Target, an alpha/beta fold hydrolase from Bacteroidota: MPVLHSKIIGNGYPFLILHGFLGSGDNWKTLGSQYTEEGFEVHLIDQRNHGRSFHSDEFNYDLLSEDLIAYMVQHGLPEAMVMGHSMGGKTAMQFACSHPERTKKLIVADIAPKYYPAHHQQIIEGLQSLDFDQIGSRGEADNQLSKKIKDFGTRQFLLKNLYWVDKAHMGFRFNLPVLAQKMGEIGENISSNALFRGPTLFIRGDRSEYVSLQDISEIERHFPSAILETVDAAGHWLHAENPEQFFDKTLAFIKS

Starting design, a 64-residue minibinder: MTKYKLKGMKSKKEEAFYDTFYLVYFLIEDENGNRKTLTEMYDEDDADFETILKLGLEVIKNYR

The site comprised the target's helical segments around Lys29, Arg138, Gln156 and Ala240, with nearby loops and Trp164. The binder met it with three strands, their loops and its C-terminal end. All structures and binding outcomes were predictions from modelled interfaces, not measurements.

Mutant 1 combined p.Tyr18Phe, p.Lys36Arg, p.Asn62Gln and p.Tyr63Arg. Binder Tyr18 had touched target Ala240, Asn62 had touched Lys167, and Tyr63 had rested on Gly136 while hydrogen-bonding to Glu140; Lys36 had no stable partner. With these changes, recognition of the target was predicted to deteriorate. No reliable pose emerged, and no single change could be blamed.

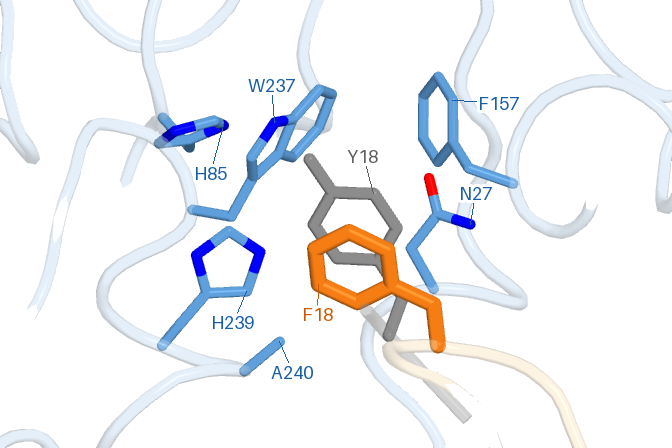
The p.Tyr18Phe change near target Trp237, His239 and Ala240, with the old side chain gray, the new one orange and target residues blue. Only one of the repeated predictions is pictured each time, with dashes for its possible hydrogen bonds; the text goes by what most predictions agree on, which may be fewer bonds.

Mutant 2 carried p.Tyr18Phe alone, removing the hydroxyl from the loop residue beside target Ala240. The binder's predicted hold loosened. Its placement was uncertain, but the result suggested that this position benefited from a polar group.

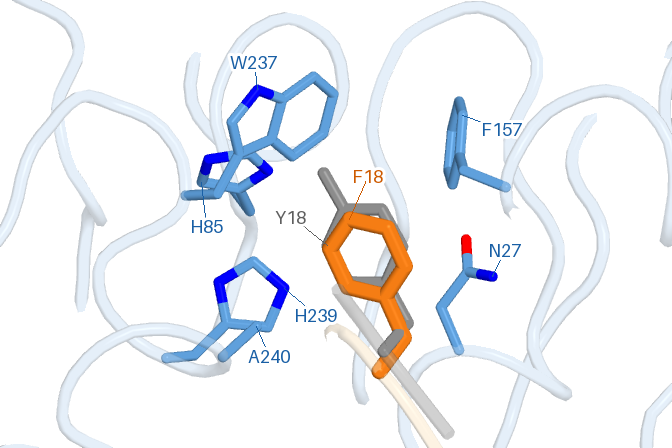
The p.Tyr18Phe change with target Asn27, Phe157 and Ala240.

Mutant 3 introduced p.Phe21Glu in the second strand, where the ring had lain against target Gln156. Carrying it, the binder formed a weaker predicted interaction than the current lead, still the starting design. The complex was not modelled reliably; a carboxylate was probably a poor substitute for a broad nonpolar surface.

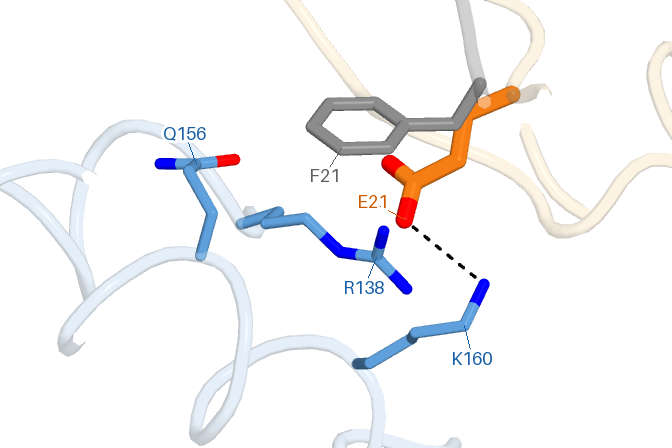
The p.Phe21Glu change with target Arg138, Gln156 and Lys160.

Mutant 4 isolated p.Asn62Gln, lengthening the helix residue that touched target Lys167. The change was predicted to hurt binding. No dependable pose explained why, although the longer amide may have fitted less well.

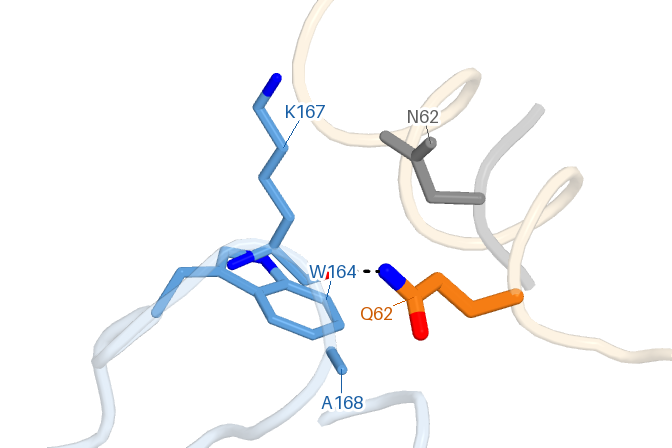
The p.Asn62Gln change with target Trp164, Lys167 and Ala168.

Mutant 5 combined p.Asp19Glu, p.Glu40Gly, p.Val59Ala and p.Arg64Lys. Binder Asp19 had formed a salt bridge with target Lys160, Glu40 had bonded to the Arg138 backbone, and Val59 had touched Trp164. Arg64 had hydrogen-bonded to the backbone of Phe132, Asp133, Ile135 and Ala168. This form was predicted to grip less tightly. Its pose was unresolved, and trimming side chains at 40 and 59 was only one possible cause.

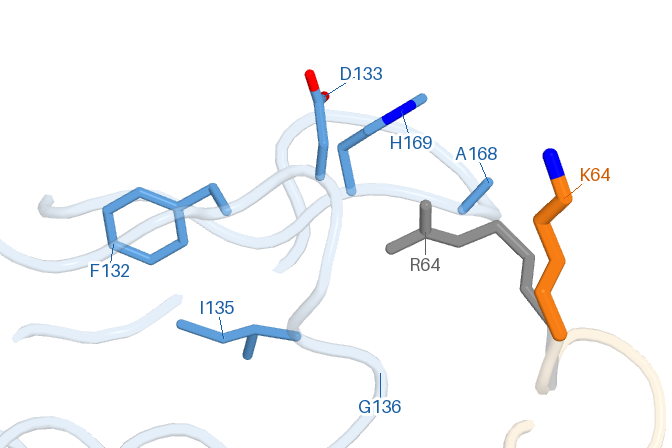
The p.Arg64Lys change, overlaid on the earlier pose, with target Phe132, Asp133, Ile135 and Ala168.

Mutant 6 carried p.Arg64Ile, replacing the terminal residue that bonded to those target backbone groups. Recognition was expected to deteriorate. No trustworthy pose was found, but an isoleucine side chain cannot donate hydrogen bonds, which likely mattered among backbone carbonyls.

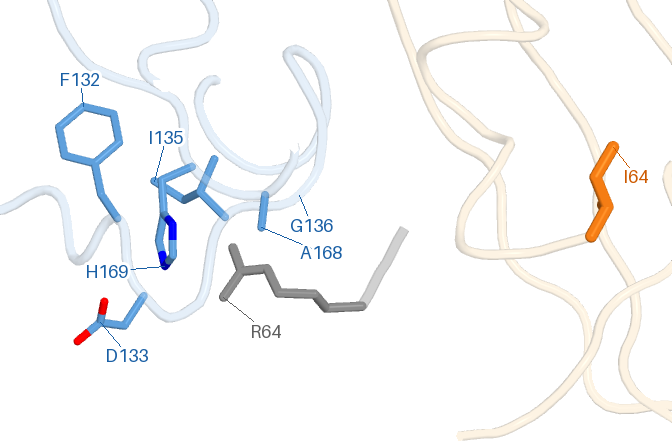
The p.Arg64Ile change, overlaid on the earlier pose, with target Phe132, Asp133, Ile135 and Ala168.

Mutant 7 combined p.Lys7Leu, p.Ala16Val, p.Tyr18Asn and p.Arg64Lys. Binder Lys7 had no lasting contact, Ala16 had grazed target Gln156, Tyr18 had touched Ala240, and Arg64 had made its backbone bonds. With these present, the predicted hold stayed about the same, and the current lead was kept. Val16 met target Phe152, Gly153 and Gln156, while Asn18 touched Thr30, Ala240 and Pro243 and bonded to Thr30 through its own backbone. Binder Asp19 also packed against Lys160, but Lys64 kept only the Asp133 bond. Gains and losses may have cancelled.

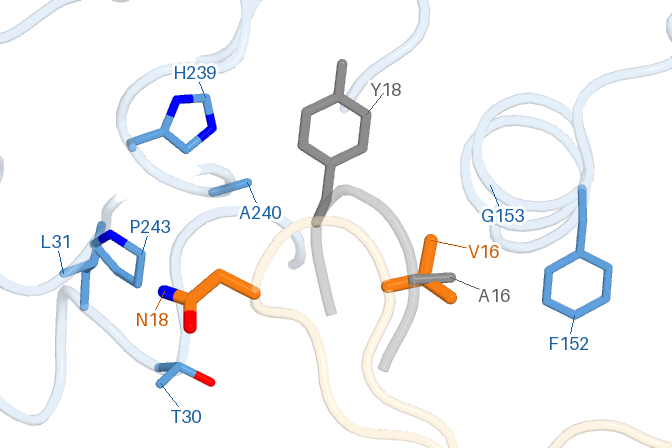
The p.Tyr18Asn and p.Ala16Val changes, with the old binder overlaid on the new pose, near target Thr30, Phe152, Gly153 and Ala240.

Mutant 8 combined p.Thr39Gln, p.Glu40Lys, p.Asp45Lys and p.Tyr63Ser. Binder Thr39 had paired backbone to backbone with target Arg138 and Gly139, Glu40 had contacted Arg138, Asp45 had formed a salt bridge with Lys29, and Tyr63 had bonded to Glu140. Carrying these, the binder made a weaker predicted interaction than the current lead. It could not be placed with confidence. New lysines facing Arg138 and Lys29 may have been repelled, though neither was tested alone.

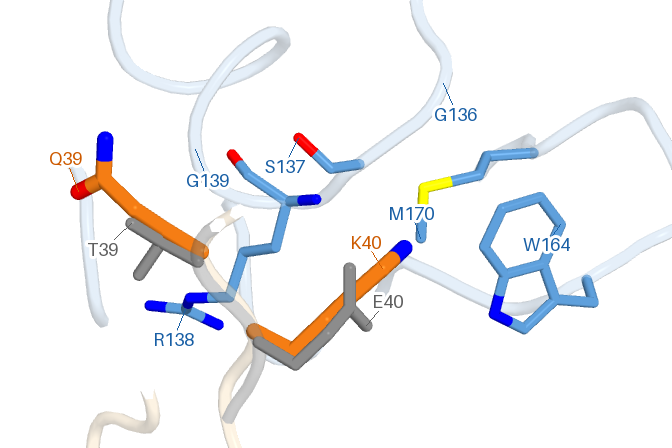
The p.Glu40Lys and p.Thr39Gln changes, overlaid on the earlier pose, with target Ser137, Arg138 and Gly139.

Mutant 9 combined p.Tyr18His, p.Asp19Asn, p.Phe21Tyr and p.Glu40Arg, at residues that had contacted target Ala240, Lys160, Gln156 and Arg138, respectively. The changes were predicted to hurt binding severely. No credible pose remained. Losing two acids on a lysine- and arginine-bearing surface was a plausible, unisolated cause.

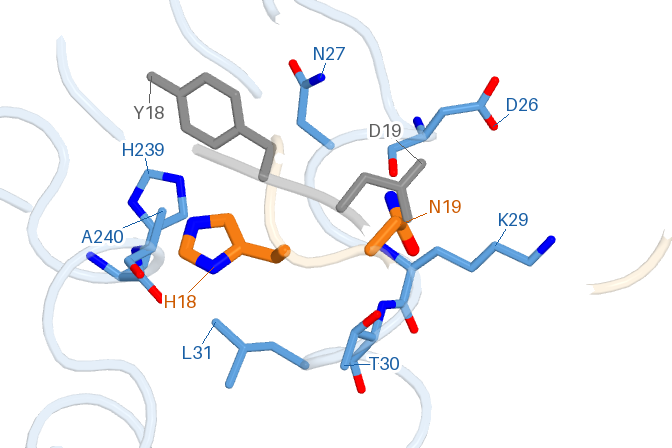
The p.Tyr18His and p.Asp19Asn changes, overlaid on the earlier pose, with target Asn27, Lys29, Thr30 and Ala240.

Mutant 10 carried p.Phe17Trp. This loop residue had nestled among target Gly153, Thr154, Phe157, Trp237 and Ala240. The tryptophan form was predicted to grip less tightly. Its pose was uncertain, but the indole was probably too large for this partly aromatic pocket.

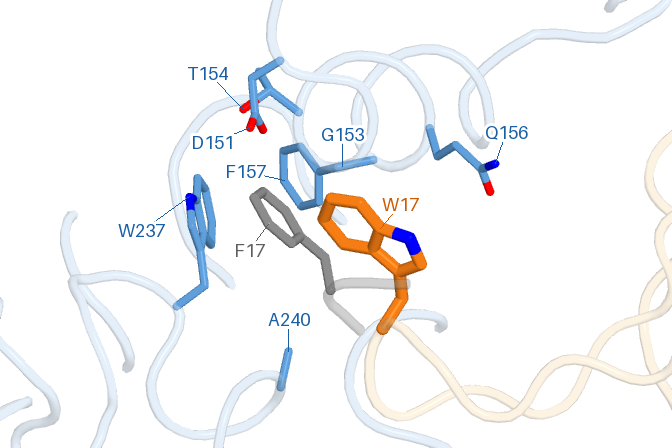
The p.Phe17Trp change with target Gly153, Phe157, Trp237 and Ala240.

Mutant 11 isolated p.Asp19Glu, lengthening the second-strand acid that had paired with target Lys160. Recognition was predicted to improve, and this became the current lead. Glu19 left Lys160 to lie against Asn27, Lys29 and Thr30, hydrogen-bonding to the backbone of the last two and to the Thr30 side chain. The extra methylene apparently let the carboxylate reach these donors, a benefit presumably masked in mutant 5. Binder Phe21 also gained contact with Phe152, while Arg64 lost its packing against Ala168.

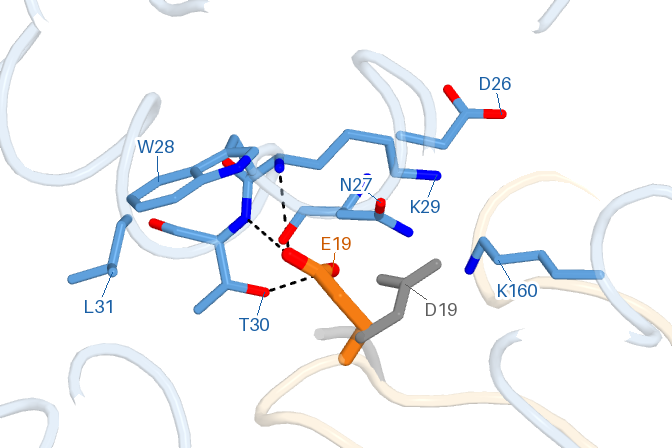
The p.Asp19Glu change with target Asn27, Lys29, Thr30 and Lys160.

Mutant 12 added p.Thr39Gln in the third strand, whose backbone at this point bonded to target Gly139. The predicted hold loosened sharply, and the change was not kept. No clear pose was obtained. Threonine favors strands, so its loss may have unsettled the pairing in this sequence background.

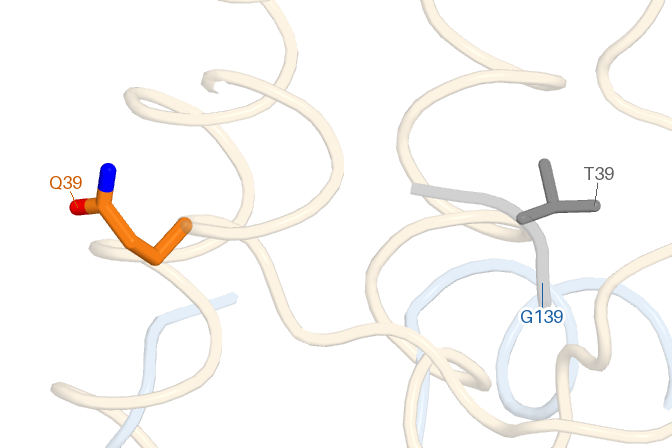
The p.Thr39Gln change, overlaid on the earlier pose, with target Gly139.

Mutant 13 added p.Ala16Val in the first strand, where alanine had only brushed target Gly153 and Gln156. Carrying it, the binder formed a stronger predicted interaction and became the current lead. Val16 packed against both residues, probably filling space that alanine had left. Elsewhere, binder Met41 gained contact with Lys160 and Phe21 lost Phe152.

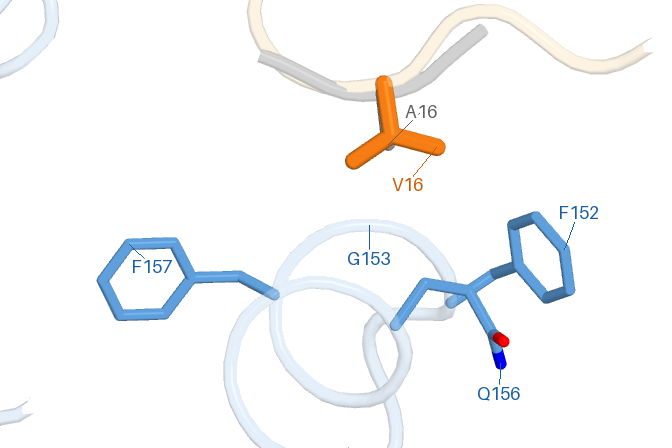
The p.Ala16Val change with target Phe152, Gly153 and Gln156.

Mutant 14 added p.Glu14Tyr at a first-strand residue resting on target Phe152. The change was predicted to be roughly neutral for binding and was not retained. Tyr14 also touched Phe152, but binder Val16 lost Gln156, so the ring seemed to offer no net gain.

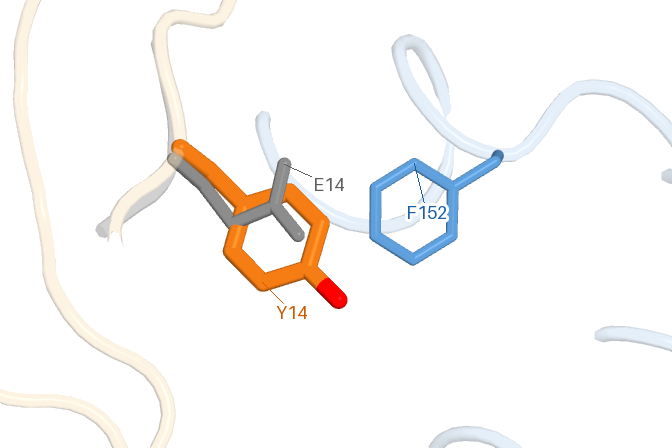
The p.Glu14Tyr change with target Phe152.

Mutant 15 combined p.Lys7Leu, p.Thr39Gln, p.Leu55Lys and p.Lys61Glu. Only binder Thr39 had made steady contact, now pairing with the backbone of target Arg138 and Gly139. This form was predicted to grip more tightly and became the current lead. Gln39 preserved that pairing and added a hydrogen bond to Arg138, while the other three residues still had no stable target partner. Given mutant 12, glutamine could not take the credit alone. Val16 or the accompanying changes may have made it tolerable, but the contacts did not show how.

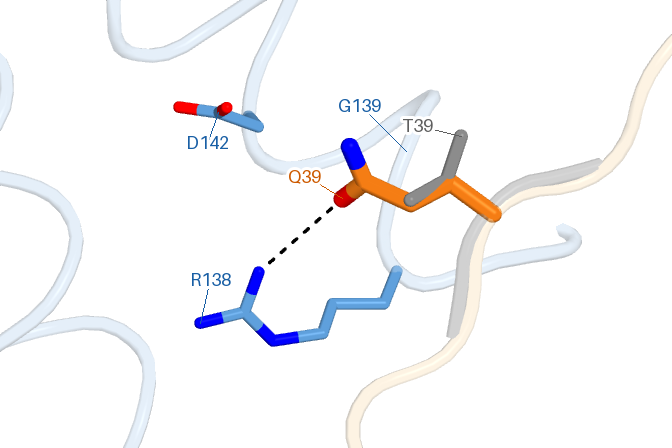
The p.Thr39Gln change with target Arg138, Gly139 and Asp142.

Mutant 15 was the best design overall, with a confidently modelled interface and far better predicted binding than the start. It carried p.Lys7Leu, p.Ala16Val, p.Asp19Glu, p.Thr39Gln, p.Leu55Lys and p.Lys61Glu.

Final design: MTKYKLLGMKSKKEEVFYETFYLVYFLIEDENGNRKTLQEMYDEDDADFETILKKGLEVIENYR

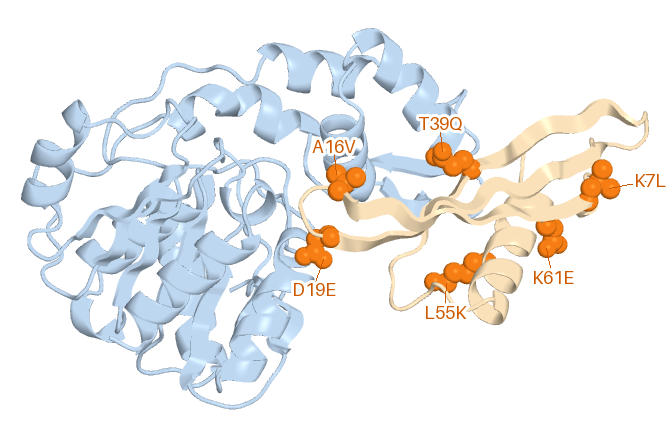
The final complex, with the target pale blue, the binder pale orange and side chains differing from the start as orange spheres.

For this target, the predictions favored a closely fitted segment at binder positions 16 to 21. It had valine at 16 against target Gly153 and Gln156, phenylalanine at 17 beside Phe157 and Trp237, glutamate at 19 reaching Lys29 and Thr30, and phenylalanine at 21 on Gln156. Position 18 appeared to need a polar group, and its tyrosine hydrogen-bonded to target Gln34 in the final model. At the other end, the predictions favored the short Asn62 and a hydrogen-bond donor at 64, with arginine engaging the target backbone most fully. The best design also kept backbone pairing at 39, acids at 40 and 45, and Val59 and Tyr63 against target Trp164 and Glu140, though those four side chains were never varied singly.

The predictions disfavored a larger ring at 17, phenylalanine at 18, an acid at 21, glutamine at 62 and isoleucine at 64. Combinations placing positive charge at 40 also fared poorly, and glutamine at 39 was favorable only alongside other changes.